The target was a VapC family toxin from a Gemmatimonadota bacterium, and the binder a nanobody, numbered here sequentially along its chain.

Target: MNMVIDTSAIIASVMRGPERDALAEAASGHVLIAPGFVRWEVCQALSVMIRQKGIDVVEARRGMEILDNIPLRYVDVDMEQVLSIASRMKGVAADAFLLETAVRYNAPLLTLDRSLGRAAESLGIDVVRMGNQGG

Starting design: QVQLQESGGGLVQAGGSLRLSCAASGSTSGKNVMDWDRQAPGKQRELVATINSRGGTDYADSVKGRFTISRDNAKNTVYLQMNSLKPEDTAVYYCNAYVSVGHYLGRYYWGQGTQVTVSS

Computed backbone of the complex, before any changes:
Amino acid sequence: MNMVIDTSAIIASVMRGPERDALAEAASGHVLIAPGFVRWEVCQALSVMIRQKGIDVVEARRGMEILDNIPLRYVDVDMEQVLSIASRMKGVAADAFLLETAVRYNAPLLTLDRSLGRAAESLGIDVVRMGNQGG
Amino acid sequence: QVQLQESGGGLVQAGGSLRLSCAASGSTSGKNVMDWDRQAPGKQRELVATINSRGGTDYADSVKGRFTISRDNAKNTVYLQMNSLKPEDTAVYYCNAYVSVGHYLGRYYWGQGTQVTVSS
């Protein structure tokens, strides 16, 4: 069964975030898929974290090495459908790519981003629930 | 499950050398990324060195040129050769493994740590 994973969940997994074990458990038994730009977005997010002094550059490079060891299937998206989803949302963001991917593959979404999770639920997409505090 | 056992820590004078070992046991099949981290008293833990499954290495700037990470896959052991040691290298050194089995997100495993003390 496919499962869409977003940048927030990837970063927690590859950067030793507190959610890492819950994410590994939730992803168990699924084929992880993501739109192709997610690798770029992970790198961009790590670069911001370096600038904000939340991590060292060697940690960021290690995170990218770990990402390359995760068996993600990077998939194409339907750009017309991305634009349709984006037009119905209050924001323009990479979120529409993840939502389109989840709809296209009829797949649940694994994310730590509450805003993306709410958007997914509004489209009838299952958001994977973990034992962590929802906030 | 994976168990990690560090060894080789101790007291050494500045300018000296130590070699740390990290022996891994248990279910280690699949892709592994192995690290050495350290934590000095009152300081945040920092990544010191890492080695990927293909032997590629990376180092924190503070130890580059002085420390060398290596692995012996036959023994499931990772080493940290620490040369030209300085008092600021004093810390508990931890071995860490990211172990991926099959096609799933991996898990992190930690050792108990080994103390390195560098006297001036």
């Amino acid at each position: 069964m496919n499962m869409v994973i977003d940048t927030s969940a990837i970063i927690a997994s590859v950067m030793r975030g507190p959610e890492r074990d819950a994410l590994a458990e939730a992803a168990s038994g699924h084929v992880l898929i993501a739109p192709g730009f997610v690798r770029w977005e992970v790198c961009q997010a790590l670069s911001v974290m370096i600038r904000q002094k939340g991590i060292d550059v060697v940690e960021a490079r290690r995170g990218m090495e770990i990402l390359d060891n995760i068996p993600l299937r990077y998939v194409d998206v339907d750009m017309e459908q991305v634009l349709s989803i984006a037009s119905r949302m209050k924001g323009v963001a990479a979120d529409a790519f993840l939502l389109e991917t989840a709809v296209r593959y009829n797949a649940p979404l694994l994310t730590l981003d509450r805003s993306l999770g709410r958007a997914a639920e509004s489209l009838g997409i299952d958001v994977v629930r973990m034992g962590n505090q929802g906030g | 499950q994976v168990q990690l056992q560090e060894s080789g820590g101790g007291l050494v004078q500045a300018g000296g050398s130590l070699r740390l070992s990290c022996a891994a046991s248990g279910s280690t099949s699949g892709k592994n990324v192995m690290d050495w981290d350290r934590q000095a008293p009152g300081k945040q833990r920092e990544l010191v060195a890492t080695i990927n499954s293909r032997g590629g290495t990376d180092y924190a700037d503070s130890v580059k040129g002085r420390f060398t990470i290596s692995r012996d896959n036959a023994k499931n052991t990772v080493y940290l050769q620490m040369n030209s040691l300085k008092p600021e290298d004093t810390a508990v050194y931890y071995c860490n493994a990211y172990v991926s089995v099959g096609h799933y997100l991996g898990r992190y495993y930690w050792g108990q740590g080994t103390q390195v003390t560098v006297s001036s």

The nanobody lay across a largely helical surface. Its D35 and D37 formed salt bridges with the target's R16, and D35 also reached R62. From CDR3, L105 nestled among the target's I5, L23, A24, A27, L32 and I70, while Y108 lay against S13, R16, R20 and I66. Each variant was built on the template, the best design so far. All structures and effects described here were computed, not measured.

## Variant 1

N52R/D58M/Y59F/S100R sharply decreased predicted affinity, leaving no reliable pose. N52 had hydrogen-bonded to the target's E65, and D58 had paired with its R61. Trading that acid for methionine while adding two arginines may have suited this arginine-rich surface poorly, though no edit was isolated.

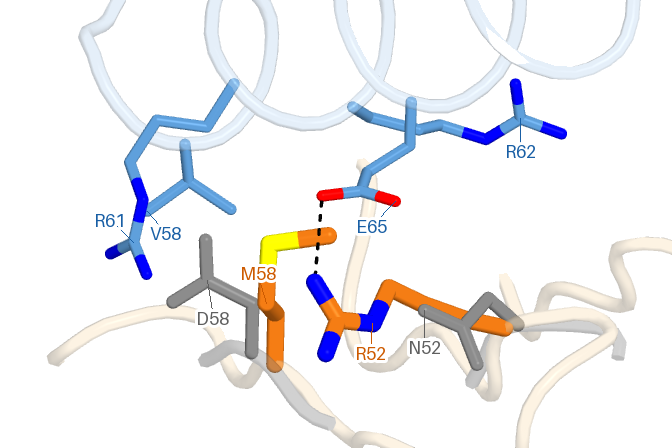
D58M and N52R near the target's V58, R61, R62 and E65, with old side chains gray, new ones orange and target residues blue. Each close-up shows one of several predicted models, with close polar atoms joined by dashes; the text goes by what most predictions agree on, which may be fewer bonds.

## Variant 2

V33S was predicted to destabilize the complex severely. The CDR1 valine had rested on the target's I66, and with serine no dependable pose emerged. A small polar group probably could not replace that hydrophobic contact.

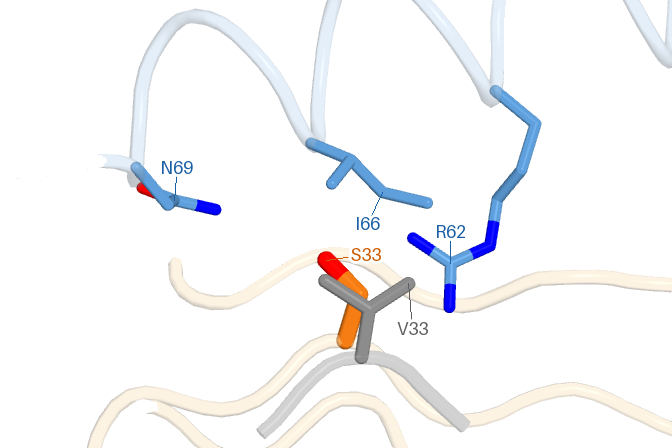
V33S beside the target's R62, I66 and N69.

## Variant 3

Y59N/N96F/Y98S/Y108I underperformed badly in silico and could not be placed with confidence. In CDR3, N96 had hydrogen-bonded to the target's R16, Y98 had touched I66, and Y108 had bonded to the backbone of S13 and V14. The replacements could have disrupted any of these.

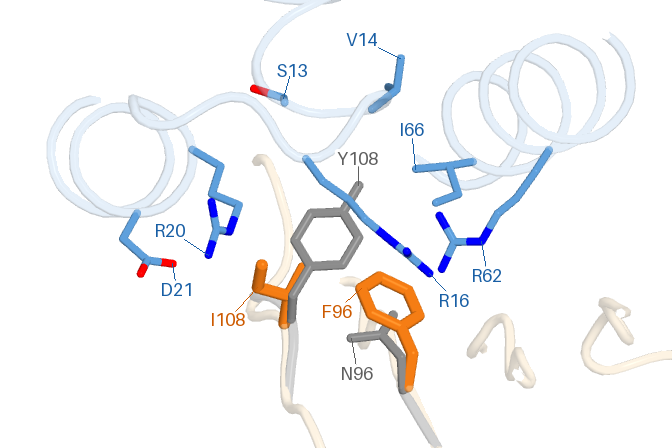
Y108I and N96F, laid onto the template's pose, near the target's S13, V14, R16 and I66.

## Variant 4

With Y108L alone, predicted affinity fell steeply and the pose became uncertain. Leucine, like isoleucine, lacks both the hydroxyl that can bond to the target's backbone and the broad ring for packing. The site probably needed one or both.

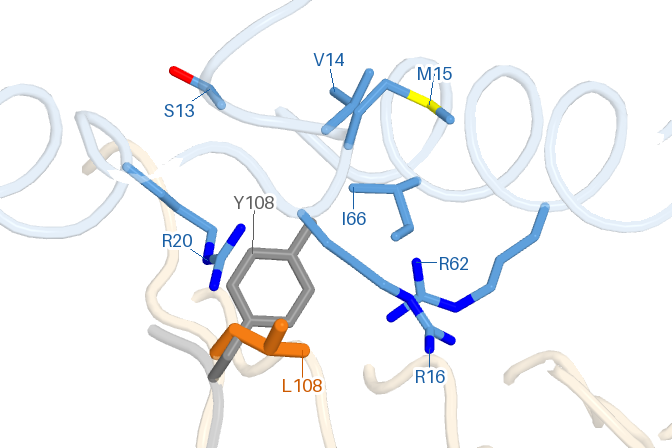
Y108L among the target's S13, V14, R16, R20 and I66.

## Variant 5

D58E/N96T/Y98L/Y104N was expected to reduce affinity greatly, and gave no trustworthy pose. Position 58 kept its charge, but the edits altered the residues facing the target's R61, R16, I66 and S28 all at once, so the cause remained open.

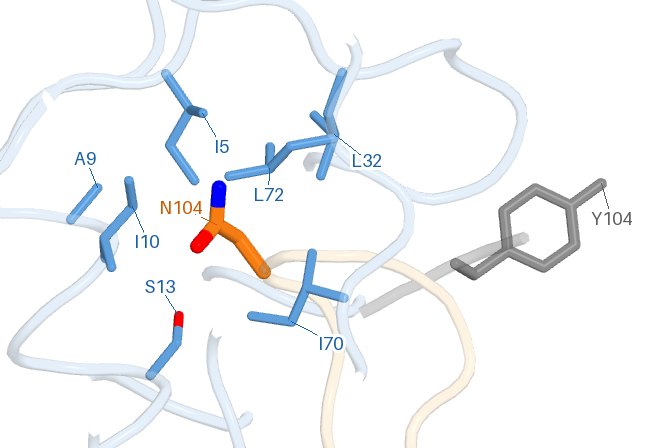
Y104N, laid onto the template's pose, with the target's I5, L32 and I70.

## Variant 6

V33P/T50M/Y98F/S100K fell far below the template in silico, with its placement unresolved. V33 and Y98 had both rested on the target's I66, whereas T50 and S100 had only grazed the surface. Proline may have distorted CDR1, but its effect could not be separated.

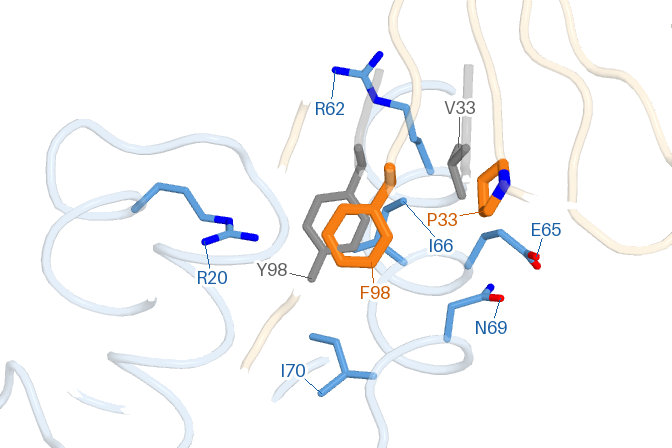
Y98F and V33P around the target's R62, I66 and N69.

## Variant 7

For D35Q/S53L/Y59F/H103I, the prediction was a strongly destabilized complex without a credible pose. Neutral glutamine could not reproduce D35's salt bridges to the target's R16 and R62, a plausible but unisolated cause.

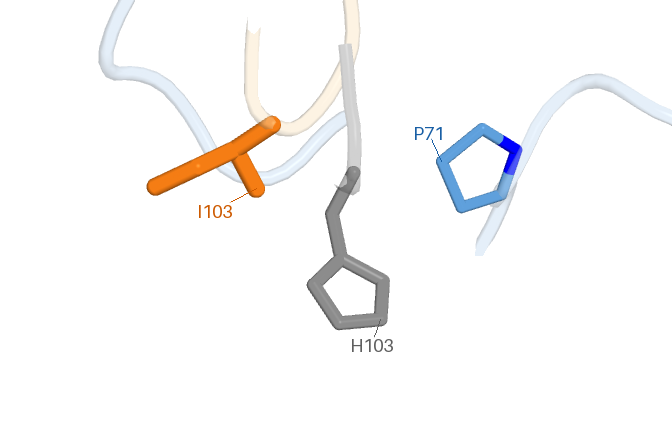
H103I, laid onto the template's pose, beside the target's P71.

## Variant 8

H103F left predicted affinity essentially unchanged and was not kept. The CDR3 histidine had leaned on the target's P71, while phenylalanine found no lasting partner. That contact apparently mattered little.

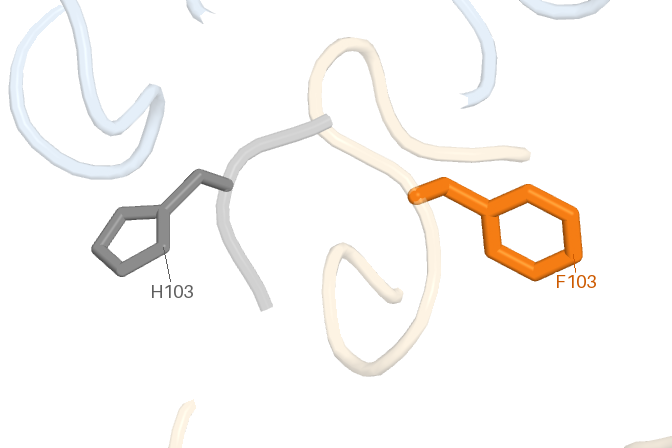
H103F, with the old binder laid onto the new pose and no target residue close enough to draw.

## Variant 9

R107Y brought a large decrease in predicted affinity, and the pose lost definition. The CDR3 arginine had touched the target's A24 and formed a salt bridge with E25. Neutral, rigid tyrosine was probably a poor substitute beside that acid.

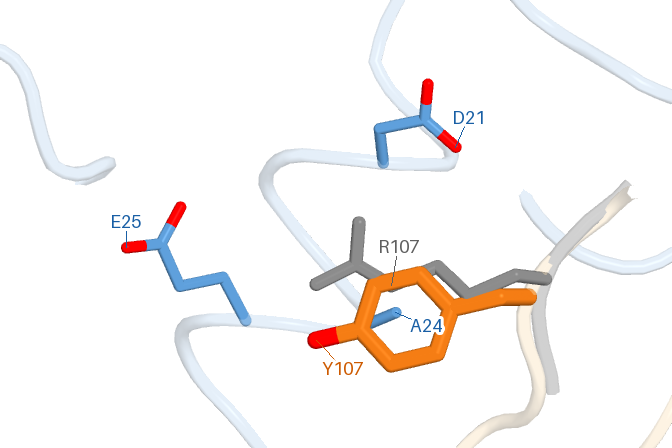
R107Y near the target's D21, A24 and E25.

## Variant 10

H103I performed about as well as the template in silico and was set aside. Isoleucine retained the contact with the target's P71. Its tolerance here suggested that the other edits lay behind the result of variant 7.

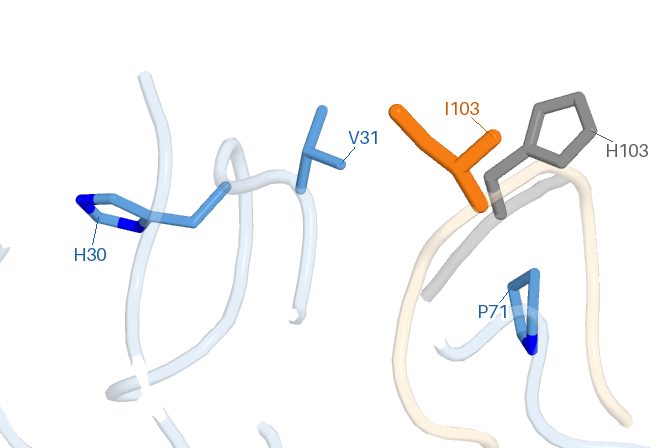
H103I with the target's H30, V31 and P71.

## Variant 11

R54K was expected to have little effect on affinity, so the template stood. This CDR2 arginine had only brushed the target's E65, and lysine made no persistent contact, consistent with a peripheral position.

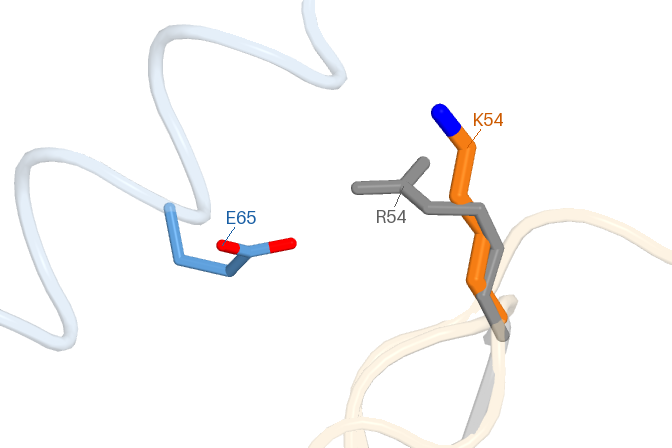
R54K near the target's E65.

## Variant 12

Y104P increased predicted affinity and became the template. Tyrosine had lain on the target's S28 and G29; proline touched A27, S28 and L32, bordering the pocket that held the binder's L105. Its compact ring may have fitted that hydrophobic rim while stiffening CDR3. The gain came although R107 lost its packing on A24, and Y108 on I66.

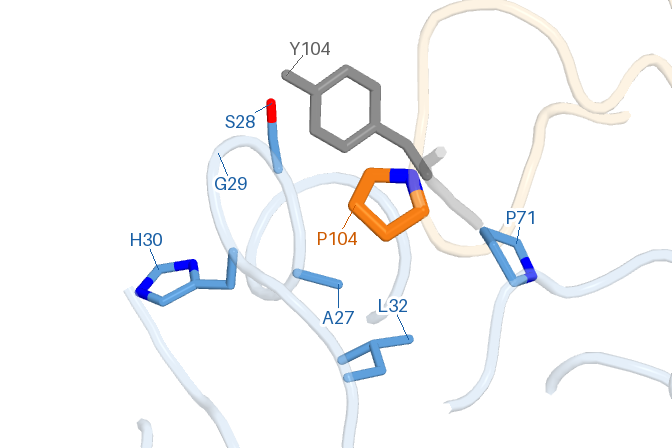
Y104P beside the target's A27, S28, G29 and L32.

## Variant 13

Y98H was predicted to stabilize the complex and was carried forward. Histidine kept the contact with the target's I66 and added a hydrogen bond to N69. The binder's S100 also bonded to the N69 backbone, and L105 reached S13. The smaller polar ring may have let the loop settle closer.

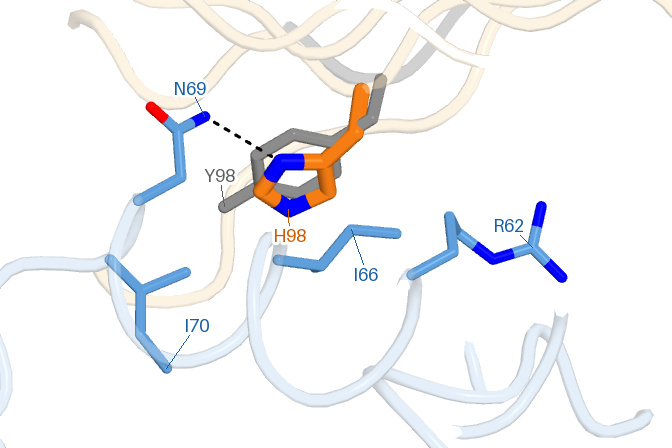
Y98H near the target's I66, N69 and I70.

## Variant 14

G30S/V33I/S100I/H103G outperformed the template in silico and replaced it. Where V33 had touched the target's I66 and N69, I33 spanned R62, E65 and I66. I100 gave up serine's hydrogen bond but covered N69, I70 and P71, and the binder's P104 shifted from S28 to P71. S30 and G103 had little or no target contact. Broader hydrophobic packing was a plausible explanation, though no single edit could be credited.

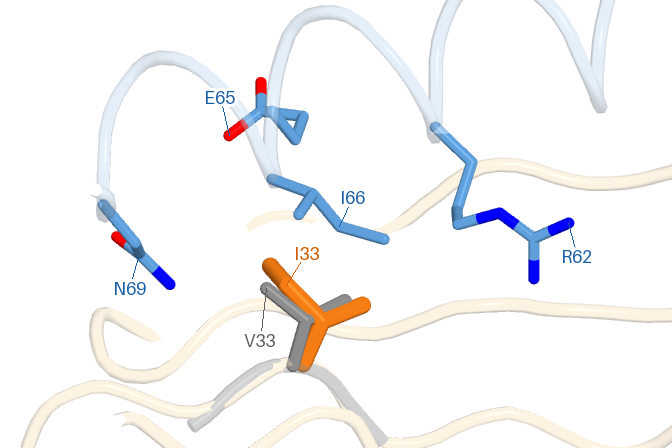
V33I against the target's R62, E65, I66 and N69.

## Variant 15

H98L was expected to reduce affinity substantially and was dropped. Both side chains touched the target's I66, and histidine's earlier hydrogen bond to N69 was already absent from the template. With leucine, the binder's K31 and I100 lost N69 and I33 lost R62, although new contacts formed elsewhere. Histidine may have supported its neighbours' packing, but the contacts did not fully explain so large a drop.

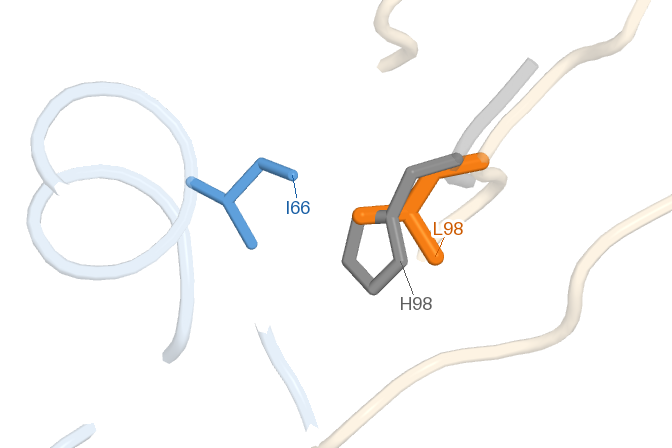
H98L beside the target's I66.

## What the target wanted

The best design was variant 14, carrying G30S/V33I/Y98H/S100I/H103G/Y104P. It far outperformed the start in silico, with a confidently predicted interface.

Final design: QVQLQESGGGLVQAGGSLRLSCAASGSTSSKNIMDWDRQAPGKQRELVATINSRGGTDYADSVKGRFTISRDNAKNTVYLQMNSLKPEDTAVYYCNAHVIVGGPLGRYYWGQGTQVTVSS

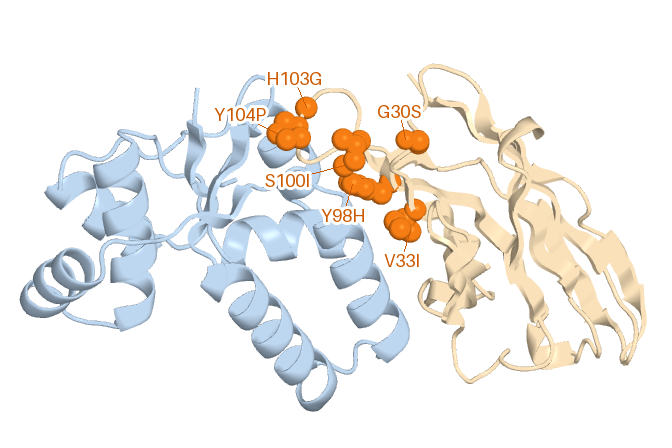
The final complex, with the target pale blue, the binder pale orange and side chains differing from the start as orange spheres.

The predictions favored hydrophobic cover for the target's I66 to P71 stretch: valine or isoleucine at binder position 33, and isoleucine at 100, though both isoleucines arrived in a combined variant. Histidine was preferred at 98, and proline at 104, beside L105 in its hydrophobic pocket. They also favored keeping Y108 against the backbone of the target's S13 and V14, and R107 near A24 and E25.

The binder's D35, D37 and D58 met the target's R62, R16 and R61, while N52 and N96 supplied hydrogen bonds. These looked worth preserving, though neither they nor L105 were tested singly. Positions 54 and 103 tolerated the substitutions tried alone. The predictions argued against serine at 33, leucine at 98 or 108, and tyrosine at 107.